User: The target is the phosphohistidine phosphatase SixA from Actinomycetota.

Target sequence: MVKNLILIRHGKAEPGSLDQLDEERRLTHQGLDALRAPTGFARGVSLMDDSEREHAQVWVSPAVRTHQTAQALLHVIGERPLVDKGCLWEQDSVAFLDELEQSDAQTVIAVGHIPFMNDMVELLSGACIGFKPGAMAKLSLSDPLQPGCADLSWFVQGPKA

Starting minibinder: MEYYILDLNKKTIKPIDDDEPIELSDEFLKEAGFITTSDDPDDPSDNISLPKRQAEKLLEKLK

Predicted structure:
């Protein structure tokens, strides 16, 4: 039963172009550097306890920018498999909650997009926050998994890029 | 529904309908895990609306 849910908005990405599929958009160099800086992911990771860091499963939207963001995170928390979740790309709240219910993990880190990240924090906890690129939020979930089942335990706003 | 506003730039928390904010220290916010990198006190993305239950849990840590 997932008890710790950490939501991450991908880092600052380059604007789209006519010659590129949206899922192929990359992080800017500045965006990637910001995630790696001391004011990047290191701050939110320091708020995780040892068990969360050791056992977190990392779910990622299947886009280049979210994978680049997740790789920067893995540099801080340690290497592990990244699991593609189509519901993060589709921003499908019902499917995402179903995936959480079916998971045997205690801690999930999900890397995705807005407005989904903002909406999920509000749905589960009632809190209203605004994710900038690279922001991290932790929800502490209670059983059963339903609207209002969570507290917003911490929030680290995205770094300046 | 009752909400508090946690303003990370002003480092205050108050009920949404109250004009008497409680000041919070940098150290408290860092330890509680509510952190911004903005230097702009007018940036609304660093205002957090918290339900009363959650805000009161946070405030208990001041004691």
């Amino acid at each position: 039963m997932v008890k710790n849910l950490i939501l991450i908005r991908h880092g600052k990405a380059e604007p789209g172009s006519l010659d590129q599929l949206d899922e192929e958009r990359r992080l800017t160099h500045q965006g990637l550097d910001a995630l790696r800086a001391p004011t990047g992911f290191a701050r939110g990771v320091s708020l995780m306890d040892d068990s969360e860091r050791e056992h977190a499963q990392v779910w990622v939207s299947p886009a280049v920018r979210t994978h680049q963001t997740a790789q920067a995170l893995l540099h801080v928390i340690g290497e592990r498999p990244l699991v593609d979740k189509g519901c993060l790309w589709e921003q499908d709240s019902v499917a995402f909650l179903d995936e959480l219910e079916q998971s045997d993990a205690q801690t999930v880190i999900a890397v995705g997009h807005i407005p989904f990240m903002n909406d999920m924090v509000e749905l589960l906890s009632g809190a209203c926050i605004g994710f900038k690129p690279g922001a991290m939020a932790k929800l502490s979930l209670s059983d059963p998994l339903q609207p209002g089942c969570a507290d917003l335990s911490w929030f680290v706003q995205g770094p300046k890029a | 529904m009752e909400y508090y506003i946690l303003d990370l730039n002003k480092k205050t928390i108050k009920p949404i309908d109250d004009d008497e904010p409680i000041e919070l220290s940098d150290e408290f916010l860092k330890e509680a895990g509510f952190i911004t990198t903005s230097d702009d006190p007018d940036d609304p993305s660093d205002n957090i609306s918290l339900p009363k239950r959650q805000a009161e849990k946070l405030l208990e840590k001041l004691k």

Expert: Structures and outcomes alike are computed predictions, with nothing measured in a lab.

User: What do G33A and F34I do to the binder in the first trial?

Expert: Predicted affinity is much lower. Binder G33 makes a backbone hydrogen bond with target F155, and binder F34 rests against target L152, W154 and F155. The variant cannot be placed reliably, so its contacts are unknown. The loop may need glycine's flexibility, the aromatic ring, or both.

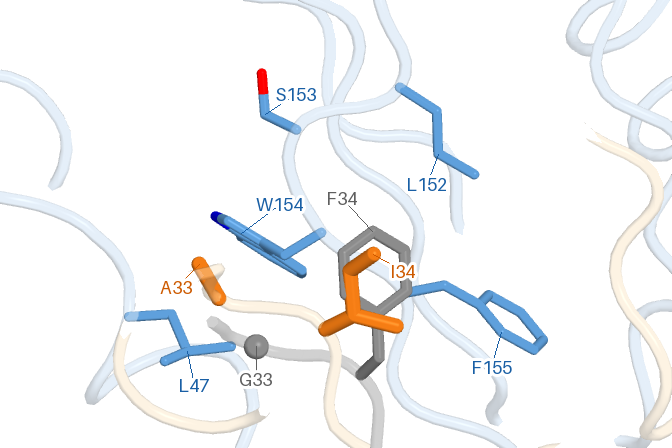
G33A and F34I near target L152, W154 and F155, with old side chains gray, new ones orange and target residues blue. These views use one predicted model apiece and draw its polar contacts as dashes; the text follows the consensus of the predictions, so the two can differ.

User: What about L8P, F34L, I48L and S49A?

Expert: They come out far behind in the prediction. Binder L34 only grazes target F155, giving up L152 and W154, and binder P8 loses a faint contact with F155. Binder L48 still meets target I129 and F155, while A49 keeps only its backbone bond to target C128. Thinner packing is a plausible cause.

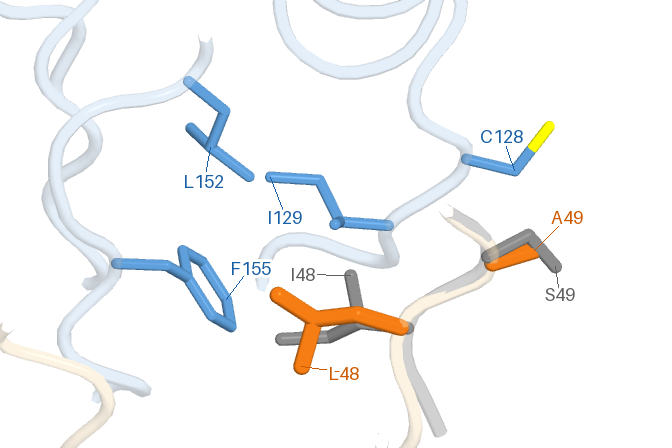
I48L and S49A with target C128, I129 and F155.

User: And L8Y with I48K?

Expert: Predicted binding is sharply reduced. Binder I48 ordinarily sits against target I129 and F155, which binder L8 also brushes. No dependable complex emerges for the variant, perhaps because lysine's charge is costly to bury in that nonpolar patch.

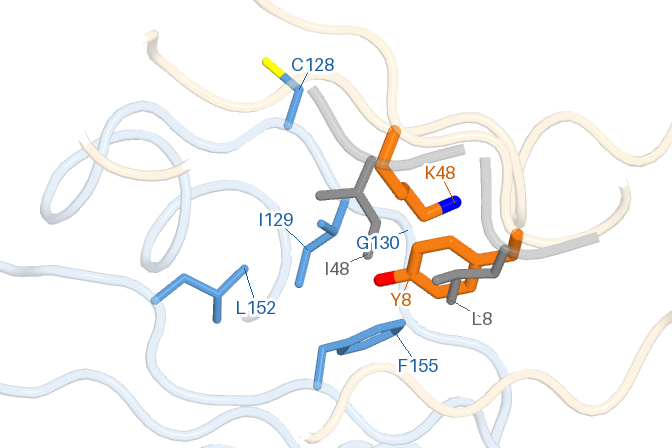
I48K and L8Y near target I129 and F155.

User: How do D39E and D46Y fare?

Expert: The pair is predicted to be deleterious. Binder E39, though still acidic, loses the salt bridge to target K160. Binder Y46 lies against target K132 and Q157 instead of hydrogen bonding to Q157, and binder F34 loses its packing with target W154.

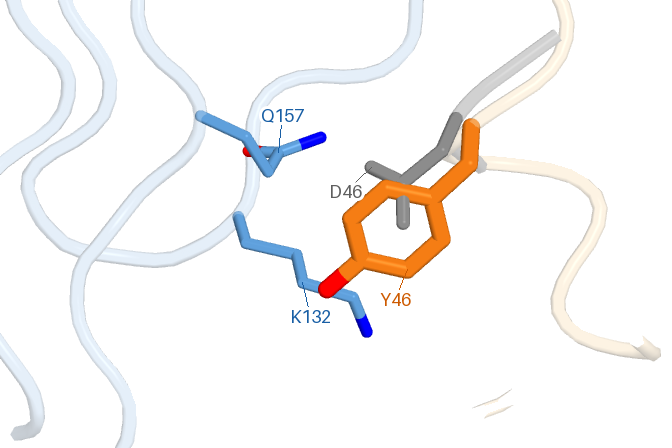
D46Y beside target K132 and Q157.

User: What happens with Y3H and S45T?

Expert: Predicted binding is essentially unchanged, so the starting sequence remains the working design. Binder position 3 skims target G126 either way. Binder T45 keeps the backbone hydrogen bond to target Q157 and trades a hydrogen bond with K132 for packing, apparently an even exchange.

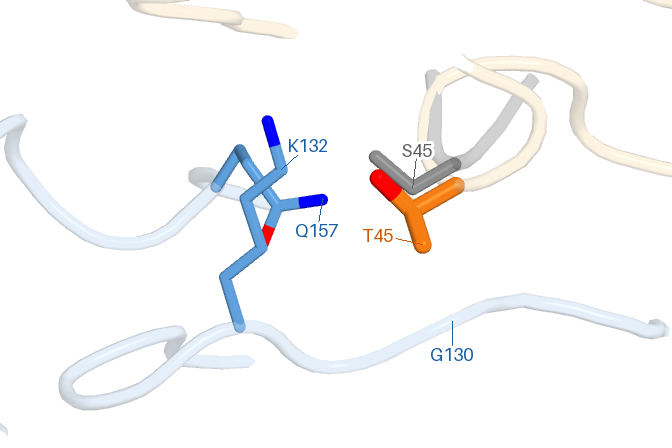
S45T among target G130, K132 and Q157.

User: What about L50T, P51N, R53W and Q54L?

Expert: Predicted affinity is far lower. In the working design, binder L50 lightly touches target A127 and L152, and P51 covers target G126 and A127. Binder R53 pairs with target D151 and bonds to the A150 backbone, while Q54 bonds to the backbones of target S125 and L152. Hydrophobic replacements probably cannot sustain that polar network, but the variant's placement is too uncertain to tell.

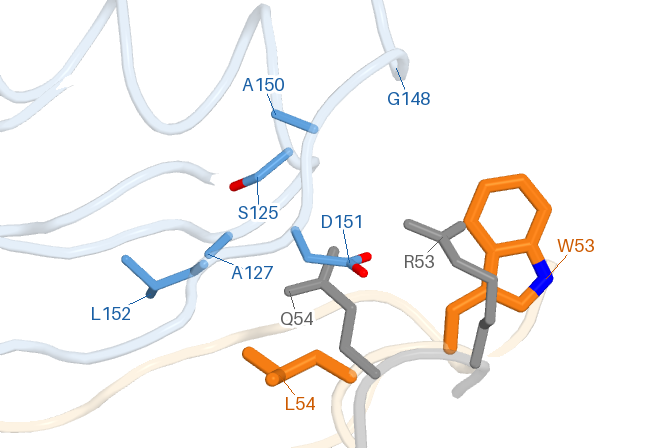
Q54L and R53W near target S125, A150, D151 and L152.

User: And P51V with K57D?

Expert: These are predicted to be strongly deleterious. Binder V51 keeps target G126 but loses A127, and binder D57 loses the salt bridge to target D151, which it may now repel. Binder R53 and Q54 also lose their bonds to target A150 and S125, although binder L8 gains packing with target F155.

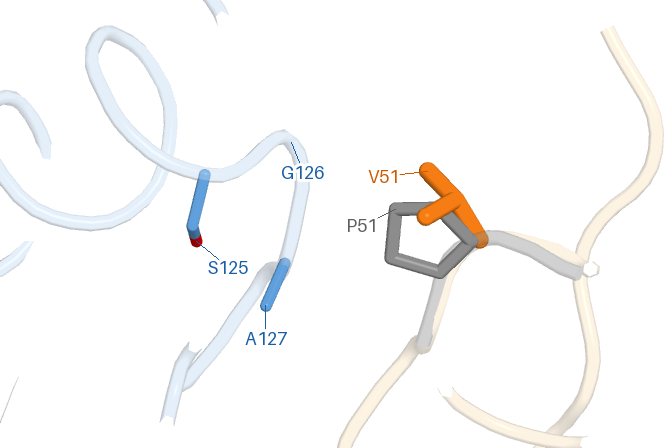
P51V beside target S125, G126 and A127.

User: What comes of D46V, I48P, L50D and R53L?

Expert: The variant falls far behind in the prediction. It has no trustworthy bound arrangement, but the substitutions remove side chains that engage target Q157, I129, F155 and D151. Proline and a new charge might also disturb the binder strand that pairs with target C128.

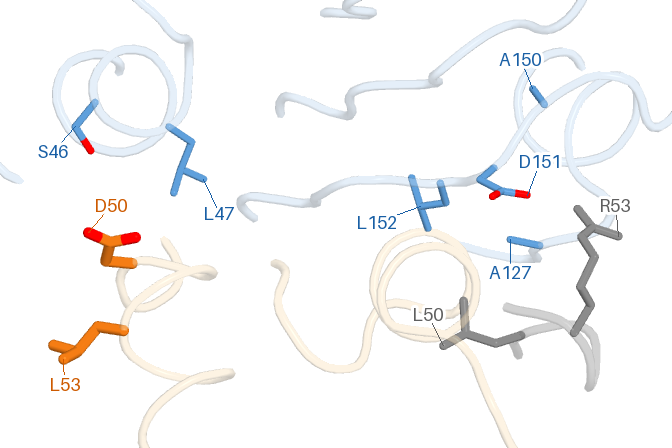
R53L and L50D, overlaid on the earlier design's pose, near target A127, D151 and L152.

User: How about I35D and D43N?

Expert: Predicted binding is greatly reduced. Binder I35 touches target V156 and makes backbone hydrogen bonds with F155 and Q157. Aspartate gives these up for a salt bridge with target R43, seemingly a poor trade. Binder N43 also loses the salt bridge to target K132, though binder S38 picks up a hydrogen bond there.

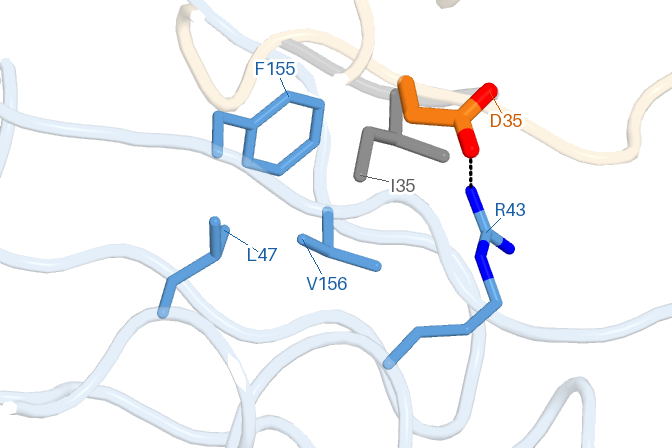
I35D with target R43, F155 and V156.

User: What do S45I and P51S do?

Expert: They lower predicted affinity a great deal. Binder I45 leans on target G130 and K132 but lacks serine's hydrogen bonds to K132 and Q157. Binder S51 loses proline's hold on target G126 and A127, and binder Q54 loses its bond to target L152. Either substitution could be responsible.

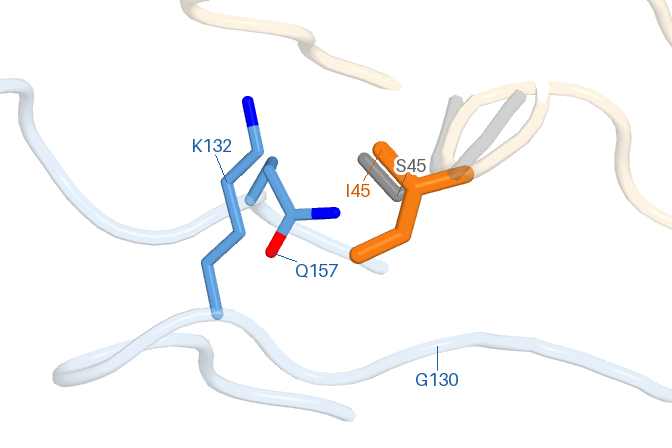
S45I near target G130, K132 and Q157.

User: And K30L, F34Y, I35M and R53G?

Expert: This set is predicted to be highly deleterious. Binder G53 loses target A150 and D151. Binder Y34 keeps target F155 and bonds to the L152 backbone, but no longer packs against L152 or W154. Those losses look the likelier causes, since binder M35 retains its backbone bonds and adds contact with target R43 and L47, while position 30 stays peripheral.

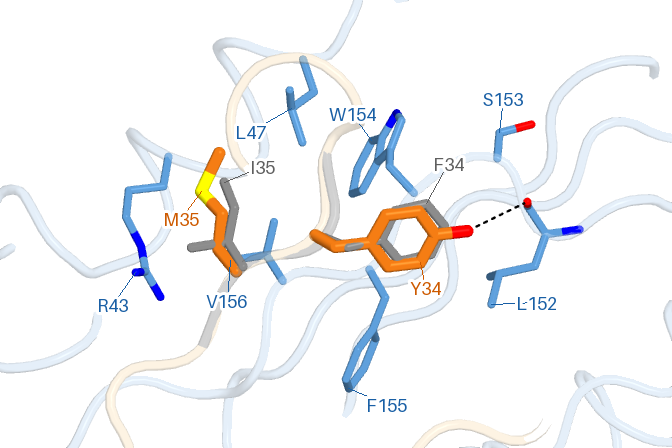
I35M and F34Y among target R43, L47, L152, F155 and V156.

User: What about T37D and N47R?

Expert: Predicted affinity is higher, and this becomes the working design. Binder T37 bonds to the backbone of target G158 and touches P159, whereas D37 forms a salt bridge with target R43 and lies against K160. An acid plausibly suits those basic neighbours, but its effect isn't isolated from binder R47, which, like asparagine, hardly reaches target C128. Elsewhere, binder L8 settles against target F155, and binder R53 loses its bond to target A150.

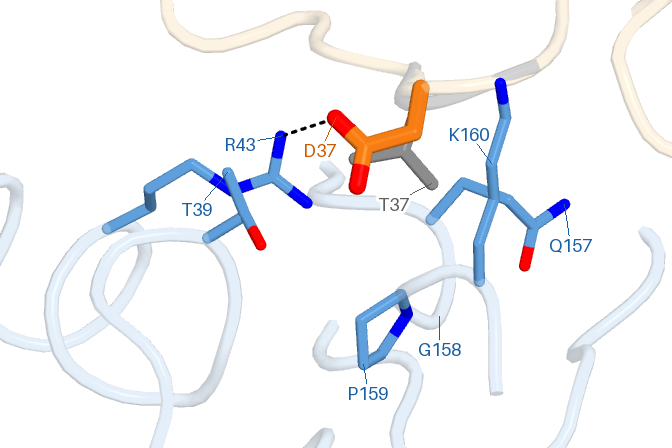
T37D with target R43, G158, P159 and K160.

User: From there, what do F34I and D37M do?

Expert: Predicted binding is heavily reduced. Binder I34 retains just a trace of contact with target F155, again suggesting that a smaller aliphatic side chain cannot replace the ring. Binder M37 touches target T39 and R43 but cannot form the salt bridge.

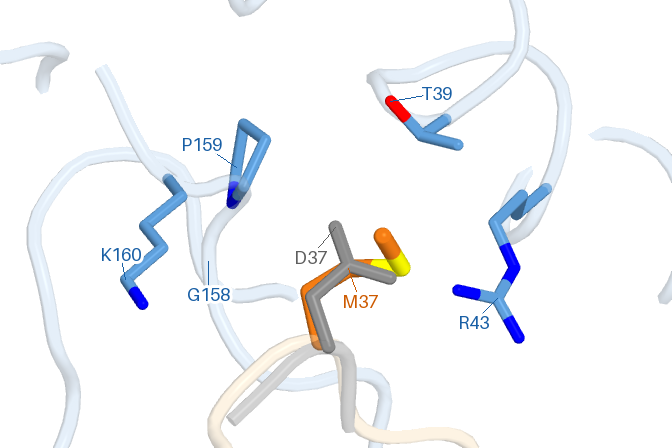
D37M near target T39, R43 and K160.

User: How do A32M, I35E, D39Q and D46N compare?

Expert: They come out behind in the prediction. Binder E35 keeps its backbone bonds but loses packing with target R43 and V156. Binder Q39 and N46 give up salt bridges to target K160 and K132, and N46 also loses the bond to target Q157. Binder position 32 stays at the fringe of target S153 and W154.

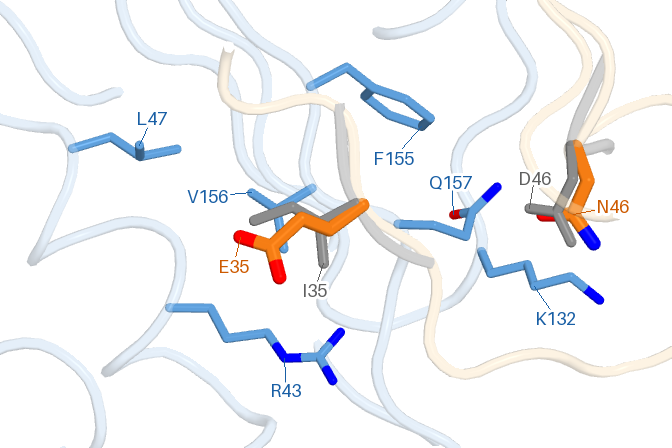
I35E and D46N with target R43, K132, V156 and Q157.

User: What if D46N is paired with S49K?

Expert: That is predicted to be about neutral and isn't carried forward. Binder N46 loses the salt bridge to target K132 but here keeps its bond to Q157, so this charge seems dispensable. Binder K49 preserves both the packing and the backbone bond with target C128.

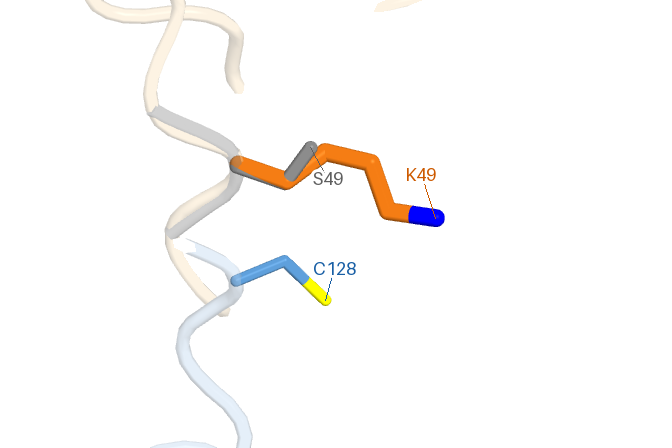
S49K beside target C128.

User: And T36S with S49K?

Expert: Predicted affinity stays about level, and the working design stands. Binder S36 makes fuller contact with target Q157, while binder D37 loses its packing with target K160. Binder K49 again holds target C128, as expected if the backbone matters more than the side chain there.

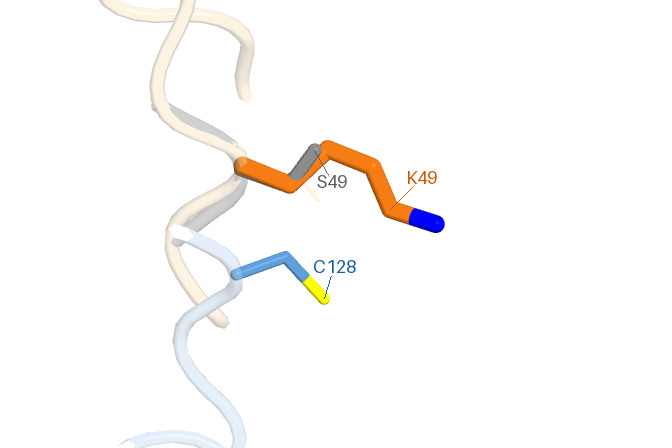
S49K and the target's C128.

User: What happens with I35N and Q54F?

Expert: Predicted affinity is much lower. Binder N35 keeps its backbone bonds and hydrogen bonds to target R43, but leaves V156. Binder F54 rests against target S125 and D151, yet its ring cannot make glutamine's hydrogen bonds. The salt bridges from binder D37 to target R43 and from binder R53 to target D151 also disappear.

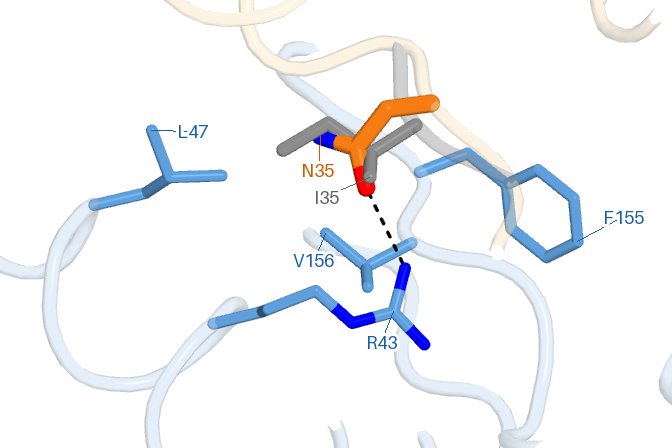
I35N near target R43, F155 and V156.

User: What about Y3F, A32V, I35L and I48V?

Expert: Predicted binding is improved, and all four enter the working design. Binder L35 and V48 keep the contacts of the isoleucines they replace, while F3 and V32 remain marginal. Binder F34 gains target S153, and binder D37 swaps its salt bridge with target R43 for a hydrogen bond and packing with target T39. The fit may be subtly better, but the contacts single out no substitution.

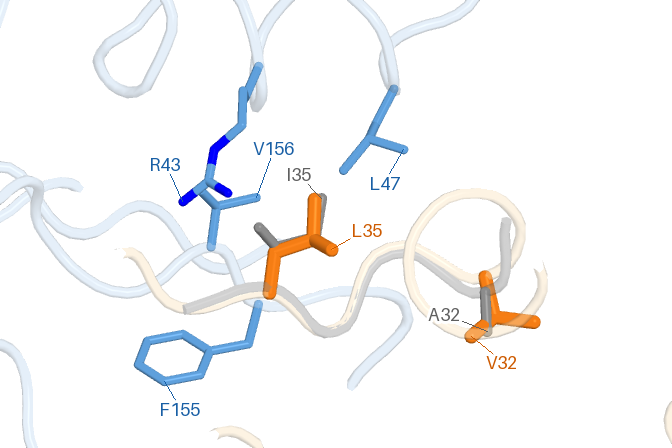
I35L and A32V with target R43, L47, F155 and V156.

User: And F3A, L35I, T36V and S49T?

Expert: This trial comes out behind in the prediction. Binder A3 loses a glancing contact with target G126, binder I35 and T49 keep the existing contacts, and V36 meets target Q157. Binder D46 gains bonds to target K132 and Q157, but binder F34 loses target S153, and D37 loses its bond to target T39 and its contact with P159. These mixed changes give no clear explanation.

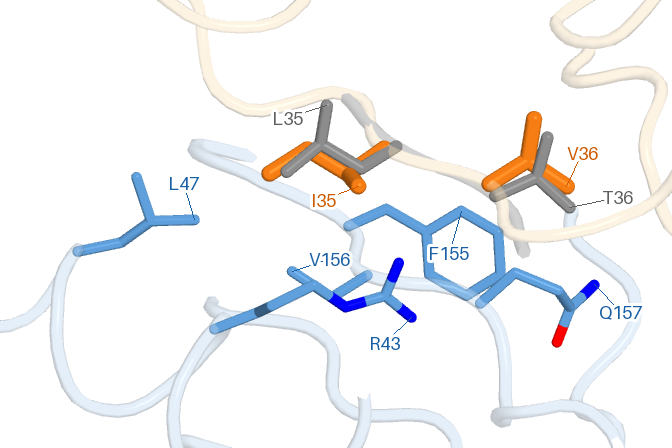
L35I and T36V near target R43, V156 and Q157.

User: Which design is best overall, and what does this target want?

Expert: The best in the predictions carries Y3F, A32V, I35L, T37D, N47R and I48V: MEFYILDLNKKTIKPIDDDEPIELSDEFLKEVGFLTDSDDPDDPSDRVSLPKRQAEKLLEKLK

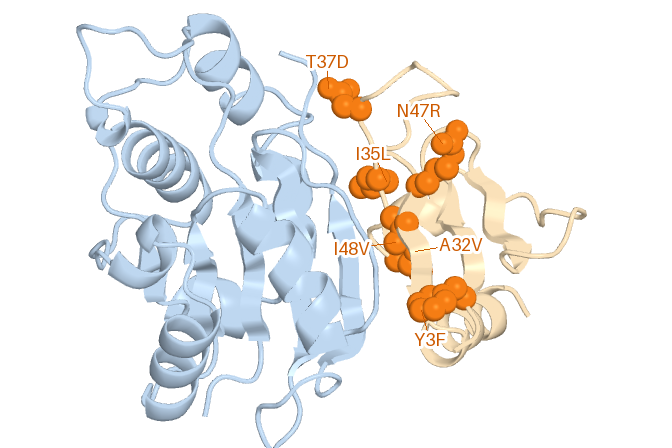
The final complex, with the target pale blue, the binder pale orange and side chains that differ from the start as orange spheres.

Because substitutions come in groups, preferences at single positions are inferences. The predictions favor backbone pairing from binder G33 and L35 to target F155 and Q157, and from binder position 49, where serine or lysine serves, to target C128. Around those bonds they favor nonpolar side chains: phenylalanine at 34 across target L152 to F155, leucine or isoleucine at 35 against target V156, valine or isoleucine at 48 against target I129 and F155, and proline at 51 over target G126 and A127.

At the edges they favor complementary polar groups: binder acids at 37, 39 and 43 toward target T39, K160 and K132, binder R53 and K57 toward target D151, and binder Q54 bonding to the target backbone. They disfavor designs that replace binder F34 or P51, put charged or polar side chains at 35 or 48, or strip away the basic and hydrogen-bonding side chains around target D151.